The binder covered a largely helical patch of nuclear transport factor 2 from Hydroidolina, made up of one face of the N-terminal helix, a nearby helical segment, and a loop running into a strand. All structures were computed, and every verdict on binding was a prediction from a modelled interface, never a measurement.

Target: MDLQTAEAVAIAFCNHYYGMFDTDRSSLASLFYESSLMKFEGDTKIGVEAIMKKLLELPFKVVKHIPTTVDGQPTIDNGVLITVNGQLKTDDDPPHAFSEMFHLKNSGGGWIILNNAFRLSIHNS

Starting minibinder, 91 residues: SKKERKKRKKKMKKKVRKMFEQGLEVLSKQFGMEYDELYDEFHEEFEEALEEFAEEIKDEFAGNFNFQFMLHVAMMLLLKKKVKKLKKARQ

Predicted structure:
């Protein structure tokens, strides 16, 4: 996969992923598979059930992801590595900076997330 | 029903317009060109193509993440080629 295609994949994926997350995150289950791995603020979740349980238990009613930078690059396994920085707004809380990573692969029938990592960006002051 | 089909077509067009607009925003920054300039250049051609696309699309668009995602990728790649050509023509 060439660089231009990986860049386009990263931008389009984040648009659709965060759109689904922010409107109905239960619909994200189809993007993960049995050995998908998510690190969420250091907690490791493996597989669709554990990952979806984590996402559905998050303690907010309203969420909005606001990506400010989206970078994509091809991987040796013919996938895409995506890195995102942006702002996360939940309920009436002040926005917080976040960083997120996705490793995507096309698995014949569609795109799946092999790996994901998410962190709030908290500075030491 | 005919009313439901018209409603799905309108919702589909709205989503595809968002892809177009987001594509132009990205390319405006990447090529250092004004968003409104790119919009004015390509909007009419896009709307004509969208009407043709909407007439040919079956019910497969709605609720199909992979189809929408890949359409978005294809649109961005096509727009990038057109913006690159436009920038060269203005040298």
């Amino acid at each position: 996969m060439d660089l231009q295609t990986a860049e386009a994949v990263a931008i389009a994926f984040c648009n659709h992923y965060y759109g689904m997350f922010d409107t109905d995150r239960s619909s994200l289950a189809s993007l993960f598979y049995e050995s998908s791995l998510m690190k969420f603020e250091g907690d490791t979740k493996i597989g669709v059930e554990a990952i979806m349980k984590k996402l559905l238990e998050l303690p907010f009613k309203v969420v909005k992801h606001i990506p400010t930078t989206v970078d994509g690059q091809p991987t040796i396994d013919n996938g895409v590595l995506i890195t995102v920085n942006g702002q996360l707004k939940t309920d009436d809380d002040p926005p917080h900076a976040f960083s997120e990573m996705f490793h995507l692969k096309n698995s014949g029938g569609g795109w799946i997330i092999l790996n994901n990592a998410f962190r709030l960006s908290i500075h030491n002051s | 029903s005919k009313k439901e089909r018209k409603k799905r077509k309108k919702k589909m067009k709205k989503k595809v317009r968002k892809m177009f607009e987001q594509g132009l925003e990205v390319l405006s920054k990447q090529f250092g060109m004004e968003y409104d300039e790119l919009y004015d250049e390509f909007h009419e051609e896009f709307e004509e193509a969208l009407e043709e696309f909407a007439e040919e699309i079956k019910d497969e668009f709605a609720g199909n993440f992979n189809f929408q995602f890949m359409l978005h990728v294809a649109m961005m790649l096509l727009l990038k080629k057109k913006v690159k050509k436009l920038k060269k023509a203005r040298q």

Helix 3 of the binder supplied most of the contacts. It ran from the target's M20, L31 and W111, past F13 and H16, and along the small side chains of A12, V9 and A8 toward E7. Binder helix 1 touched the target's I11 and N15. Each mutant was compared with its parent, the best design up to that point, and mutations always refer to binder positions.

## Mutant 1: F65M+L77W

Binding-wise, F65M+L77W was predicted to be severely impaired. In the parent, binder F65 lay against target F13, H16, M20 and L31, and binder L77 against target A8. The mutant had no reliable bound structure. Methionine gives up a flat ring and tryptophan adds considerable bulk, so either could have spoiled the fit.

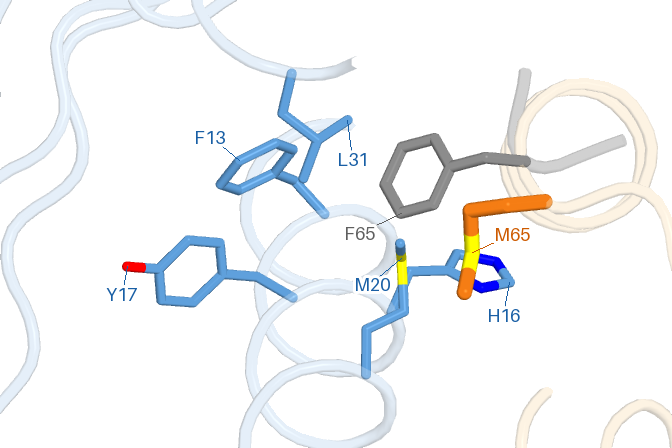
F65M beside target F13, H16, Y17, M20 and L31, with the old side chain gray, the new one orange and target residues blue. Throughout, dashed lines are the polar contacts of just the one model drawn; a bond that most other predictions lack is treated as absent in the text.

## Mutant 2: Q22A+F65H

Taken as a pair, Q22A+F65H appeared to disfavor binding strongly in the model, which could not place the mutant with confidence. Alanine could not make the hydrogen bond from binder Q22 to target N15. Histidine kept a ring at 65 but brought polar nitrogens to a mostly greasy site. The two effects were not separated.

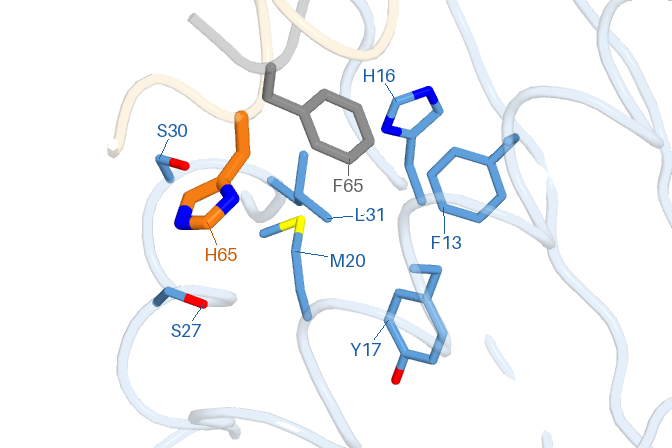
F65H with target F13, H16, Y17, M20, S27, S30 and L31.

## Mutant 3: N66A+Q68Y

With the parent as the baseline, N66A+Q68Y lowered predicted affinity. Binder N66 had rested on target G110 and hydrogen-bonded to the backbone of target W111, whereas binder Q68 only grazed target H16. Losing the amide at 66 was a plausible cost, but the mutant's placement was uncertain and the tyrosine may also have contributed.

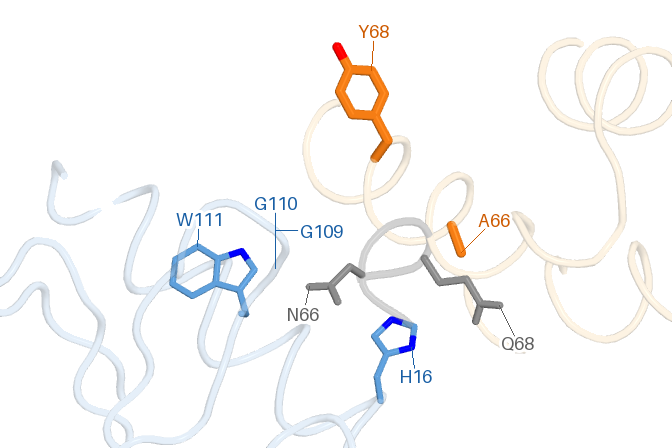
N66A+Q68Y laid onto the parent's pose, with target H16, G109, G110 and W111.

## Mutant 4: M70R+L77F

The M70R+L77F mutant was predicted to bind far less well, and no dependable complex emerged. Arginine put a charge where binder M70 had met target W111, and phenylalanine enlarged the side chain facing target A8. Both mutants with an aromatic residue at 77 fared badly, hinting at limited room, although each carried a second mutation.

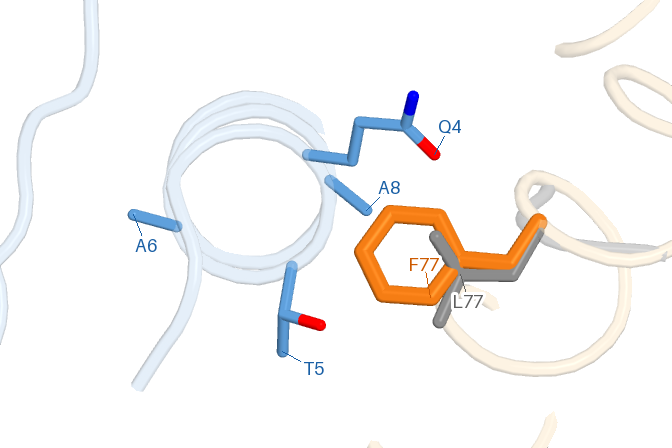
L77F laid onto the parent's pose, with target Q4, T5, A6 and A8.

## Mutant 5: F69D+H72Q

Together, F69D+H72Q appeared to weaken modelled binding greatly, leaving the binder's position unresolved. Binder F69 had covered target V9, A12, F13 and W111, a nonpolar surface where burying aspartate would be costly. Glutamine also removed the ring of binder H72, which had touched target A12 and N15 and hydrogen-bonded to H16.

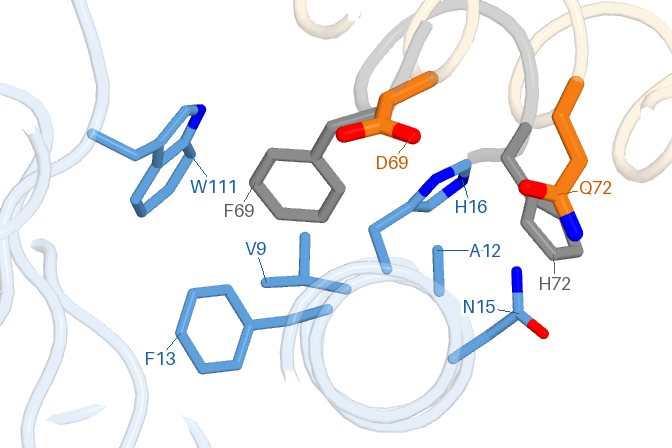
F69D+H72Q laid onto the parent's pose, with target V9, A12, F13, N15, H16 and W111.

## Mutant 6: V26I+M70Y

Relative to the parent, V26I+M70Y sharply lowered predicted affinity. Binder V26 had contacted target I11, and binder M70 target W111. Both replacements were larger and still suited to nonpolar packing, so crowding was possible, but without a trustworthy mutant structure the contacts did not explain the loss.

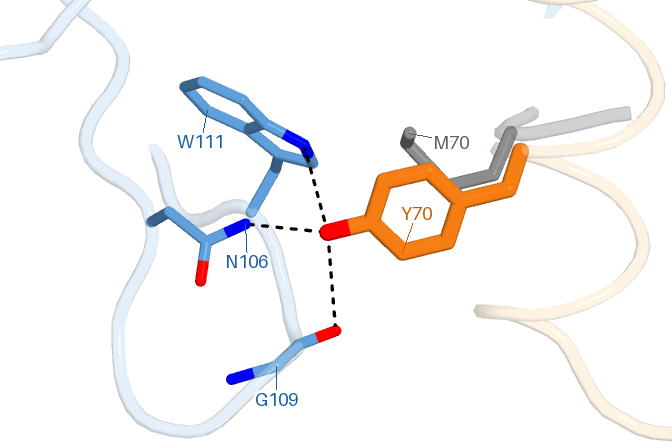
M70Y with target N106, G109 and W111.

## Mutant 7: F65S

In predicted binding, the F65S mutant was badly impaired, and it found no convincing bound position. This single mutation isolated binder position 65. Serine is small and polar, and could hardly span target F13, H16, M20 and L31 as phenylalanine had. The interface probably depended on a large nonpolar group there.

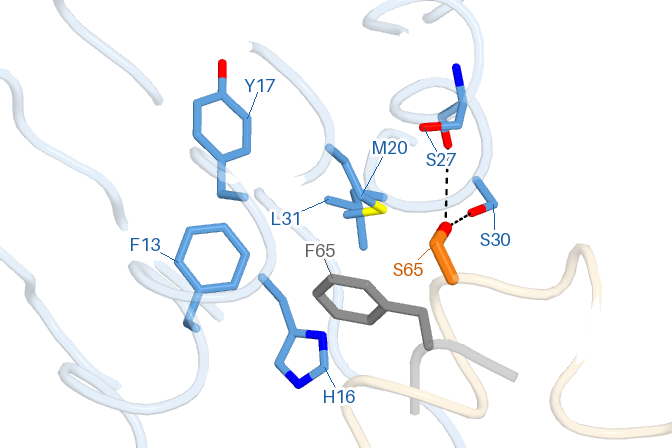
F65S with target F13, H16, Y17, M20, S27, S30 and L31.

## Mutant 8: V73T+K80Q

In combination, V73T+K80Q appeared strongly unfavorable for predicted binding, with no well-defined complex. Threonine resembles valine in shape but would present a hydroxyl to target A8 and V9. Glutamine removed the charge behind the salt bridge from binder K80 to target E7. Either change could have been responsible.

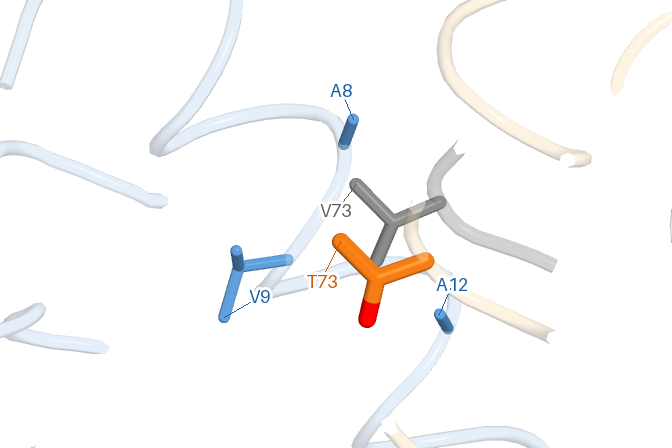
V73T with target A8, V9 and A12.

## Mutant 9: N66S+M76E

Against the parent, N66S+M76E greatly reduced expected affinity, and the model did not settle on a placement. Serine may have been too short to reach the backbone of target W111 as binder N66 had. Glutamate replaced the nonpolar contact between binder M76 and target I11 with a charge, another possible penalty.

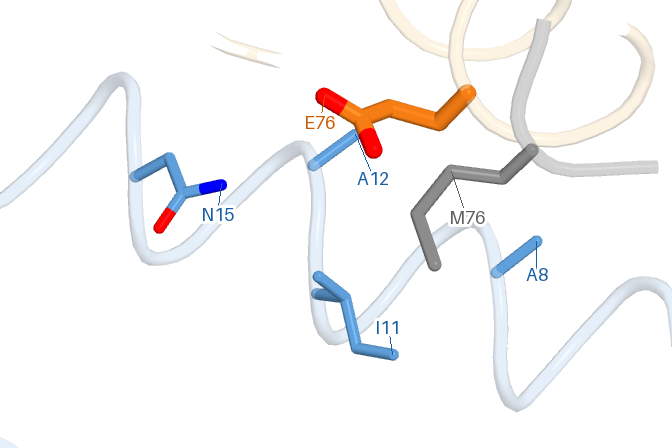
M76E with target A8, I11, A12 and N15.

## Mutant 10: N66Y

Binding-wise, the N66Y mutant was predicted to be impaired. Asparagine had fitted against target G110 while bonding to the W111 backbone, and the tyrosine version could not be positioned reliably. A bulky ring was presumably a poor substitute for an amide so close to the target's main chain.

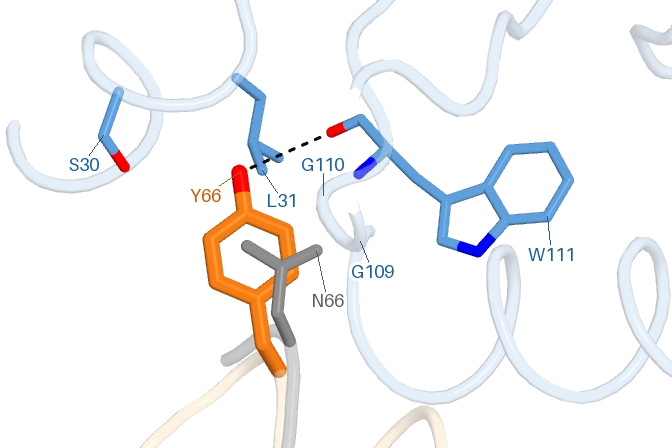
N66Y with target S30, L31, G109, G110 and W111.

## Mutant 11: F69L

Taken on its own, F69L appeared to favor predicted binding strongly, and this mutant became the parent. Leucine at binder position 69 kept the contacts with target A12, F13 and W111 and gave up the one with V9. Since the smaller residue did better while touching less, the ring may have been too bulky for the helix to seat well.

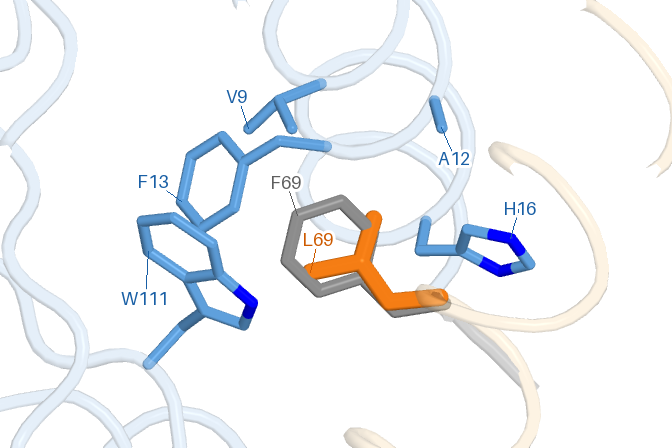
F69L with target V9, A12, F13, H16 and W111.

## Mutant 12: Q22E+H72P

With the F69L parent as the baseline, Q22E+H72P lowered predicted affinity steeply and gave no credible bound structure. Glutamate added a charge where binder Q22 now rested on target N15. Proline could not reproduce the hydrogen bond from binder H72 to target H16, and may also have distorted helix 3, since it lacks a backbone NH.

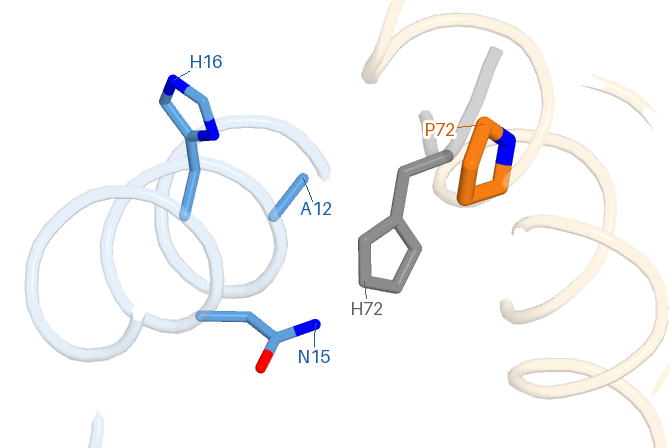
H72P with target A12, N15 and H16.

## Mutant 13: N66Q+L69V

The N66Q+L69V mutant showed improved predicted binding, and both mutations were carried forward. The longer binder Q66 kept the contact with target G110 and the bond to the W111 backbone, and now also packed against W111. Binder V69 stayed on target F13, leaving A12 and W111 for H16.

Elsewhere, binder F65 reached target Y17, while binder M70 left target W111. The helix seemed to have settled differently, but the gain could not be assigned to either mutation.

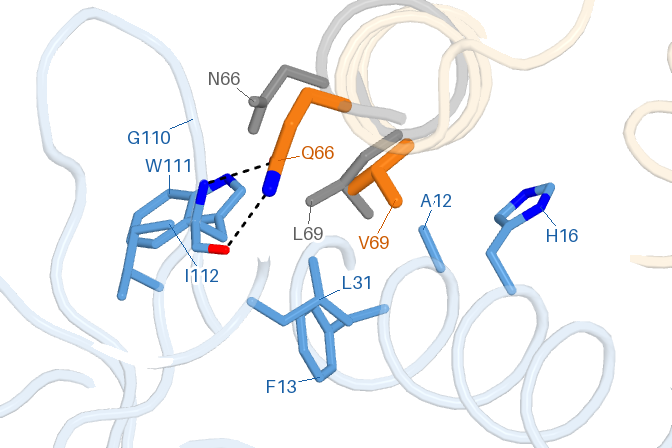
N66Q+L69V with target A12, F13, H16, L31, G110, W111 and I112.

## Mutant 14: Q66D+V69F

Taken together, Q66D+V69F appeared to disfavor modelled binding heavily. Binder D66 still touched target G110 and bonded to the W111 backbone, but no longer packed on W111. Binder F69 resumed its contacts with target V9, A12 and W111, keeping F13 and losing H16. Binder M70 returned to target W111, and binder F65 lost target Y17. Keeping the backbone hydrogen bond was evidently not enough.

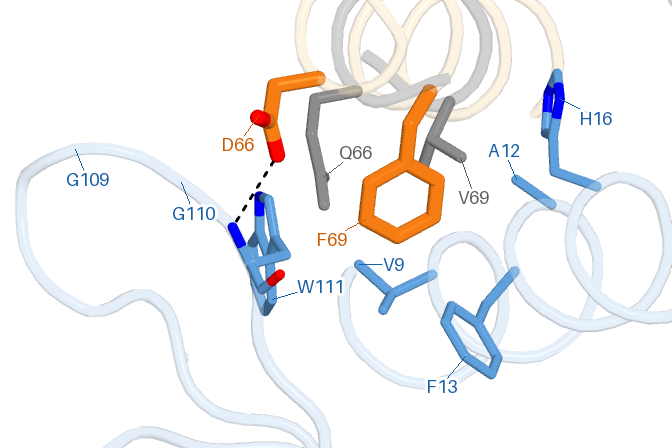
Q66D+V69F with target V9, A12, F13, H16, G109, G110 and W111.

## Mutant 15: V69F

Compared with the same parent, V69F lowered predicted affinity. Binder F69 again spread over target V9, A12, F13 and W111 in place of valine's F13 and H16, and binder M70 regained target W111. Broader contact did not help, supporting a preference for a compact residue at 69. The drop was smaller than with Q66D included, suggesting that the short, charged aspartate had imposed its own cost.

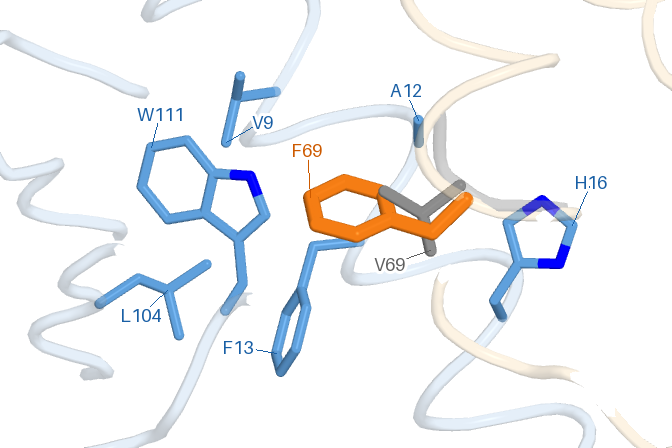
V69F with target V9, A12, F13, H16, L104 and W111.

## Mutant 16: M70E+K80Y

Binding-wise, M70E+K80Y was predicted to be improved, and it became the parent. Neither methionine nor glutamate at binder position 70 held a lasting contact with the target. Binder K80 had by now been lying against target Q4, and tyrosine did likewise, while binder Q30 gained a hydrogen bond to that residue. The ring may have offered Q4 a broader surface, and glutamate suits an exposed site, but neither mutation was tested alone.

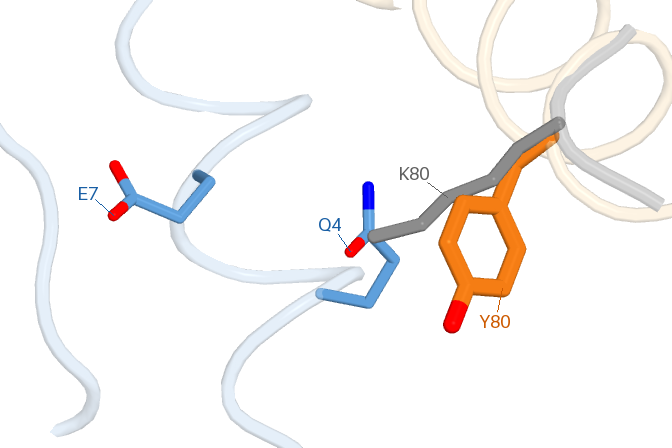
K80Y with target Q4 and E7.

## Mutant 17: H72N

By itself, H72N appeared highly unfavorable for predicted binding. Binder H72 had lain against target A12, N15 and H16 and hydrogen-bonded to H16, whereas asparagine reached only A12. The losses spread, as binder Q30 lost its bond to target Q4, binder F65 left target Y17, and binder Q66 stopped packing on target W111. The histidine probably helped position the whole binder.

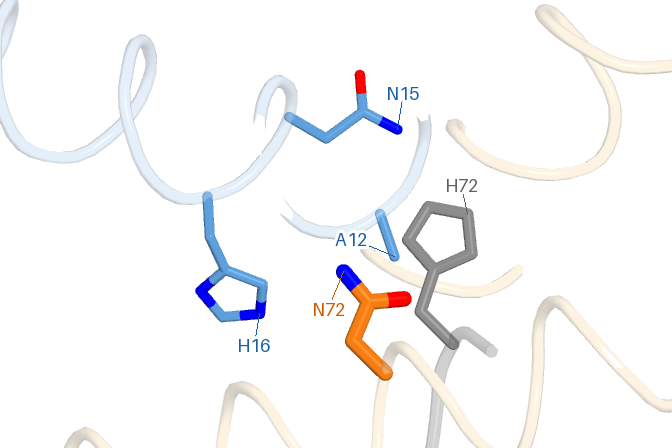
H72N with target A12, N15 and H16.

## Mutant 18: F65R+Q66E

Set against the parent, F65R+Q66E cut predicted affinity substantially. Binder R65 kept target H16, M20 and L31 and hydrogen-bonded to S30, but lost the aromatic F13 and Y17. Binder E66 lay on target G109 and G110, with neither packing nor a backbone bond to W111. Binder V69 also left target F13, and binder H72 stopped packing on target H16. The new polar contact apparently could not offset these losses, though blame could not be divided between the mutations.

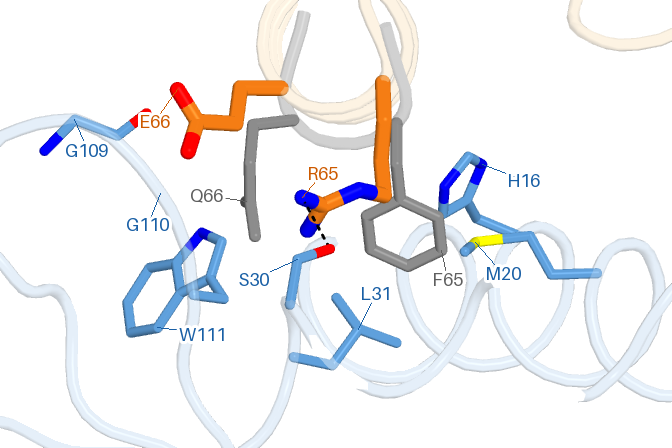
F65R+Q66E with target H16, M20, S30, L31, G109, G110 and W111.

## What the target favored

The best design overall was mutant 16, which differed from the start by N66Q+F69V+M70E+K80Y. It was predicted to bind far better than the starting design, through a confidently modelled interface.

Final design: SKKERKKRKKKMKKKVRKMFEQGLEVLSKQFGMEYDELYDEFHEEFEEALEEFAEEIKDEFAGNFQFQVELHVAMMLLLYKKVKKLKKARQ

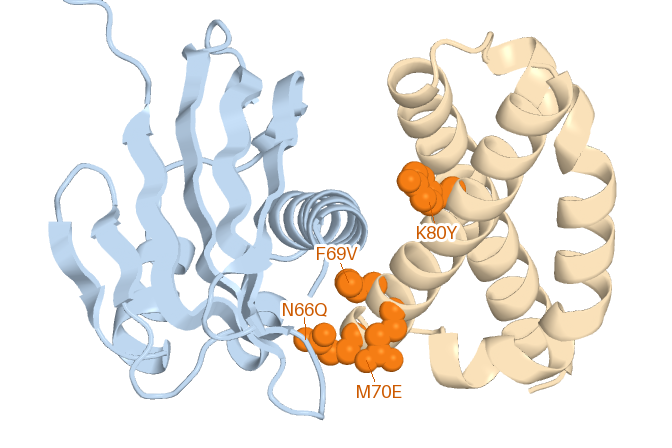
The whole final complex, with the target pale blue, the binder pale orange and side chains that differ from the start as orange spheres.

The predictions favored an interface carried by binder helix 3, with phenylalanine at 65 against target F13, H16, Y17, M20 and L31, and histidine at 72 packing along the target helix and bonding to H16. Between them, position 69 did best with a compact nonpolar residue, leucine or valine, beside target F13. At 66, they favored a neutral amide able to bond to the target's W111 backbone, with glutamine in the best design.

The evidence elsewhere came only from paired mutations. It was consistent with keeping nonpolar binder V73, M76 and L77 around target A8, and with tyrosine at 80 beside target Q4. In the final design, position 70 needed no target contact, and the starting salt bridge to target E7 was absent.

The predictions argued most clearly against a small polar residue at 65, tyrosine or aspartate at 66, phenylalanine at 69 and asparagine at 72. More tentatively, they discouraged charges facing the nonpolar patches, aromatic bulk at 77 and proline within helix 3.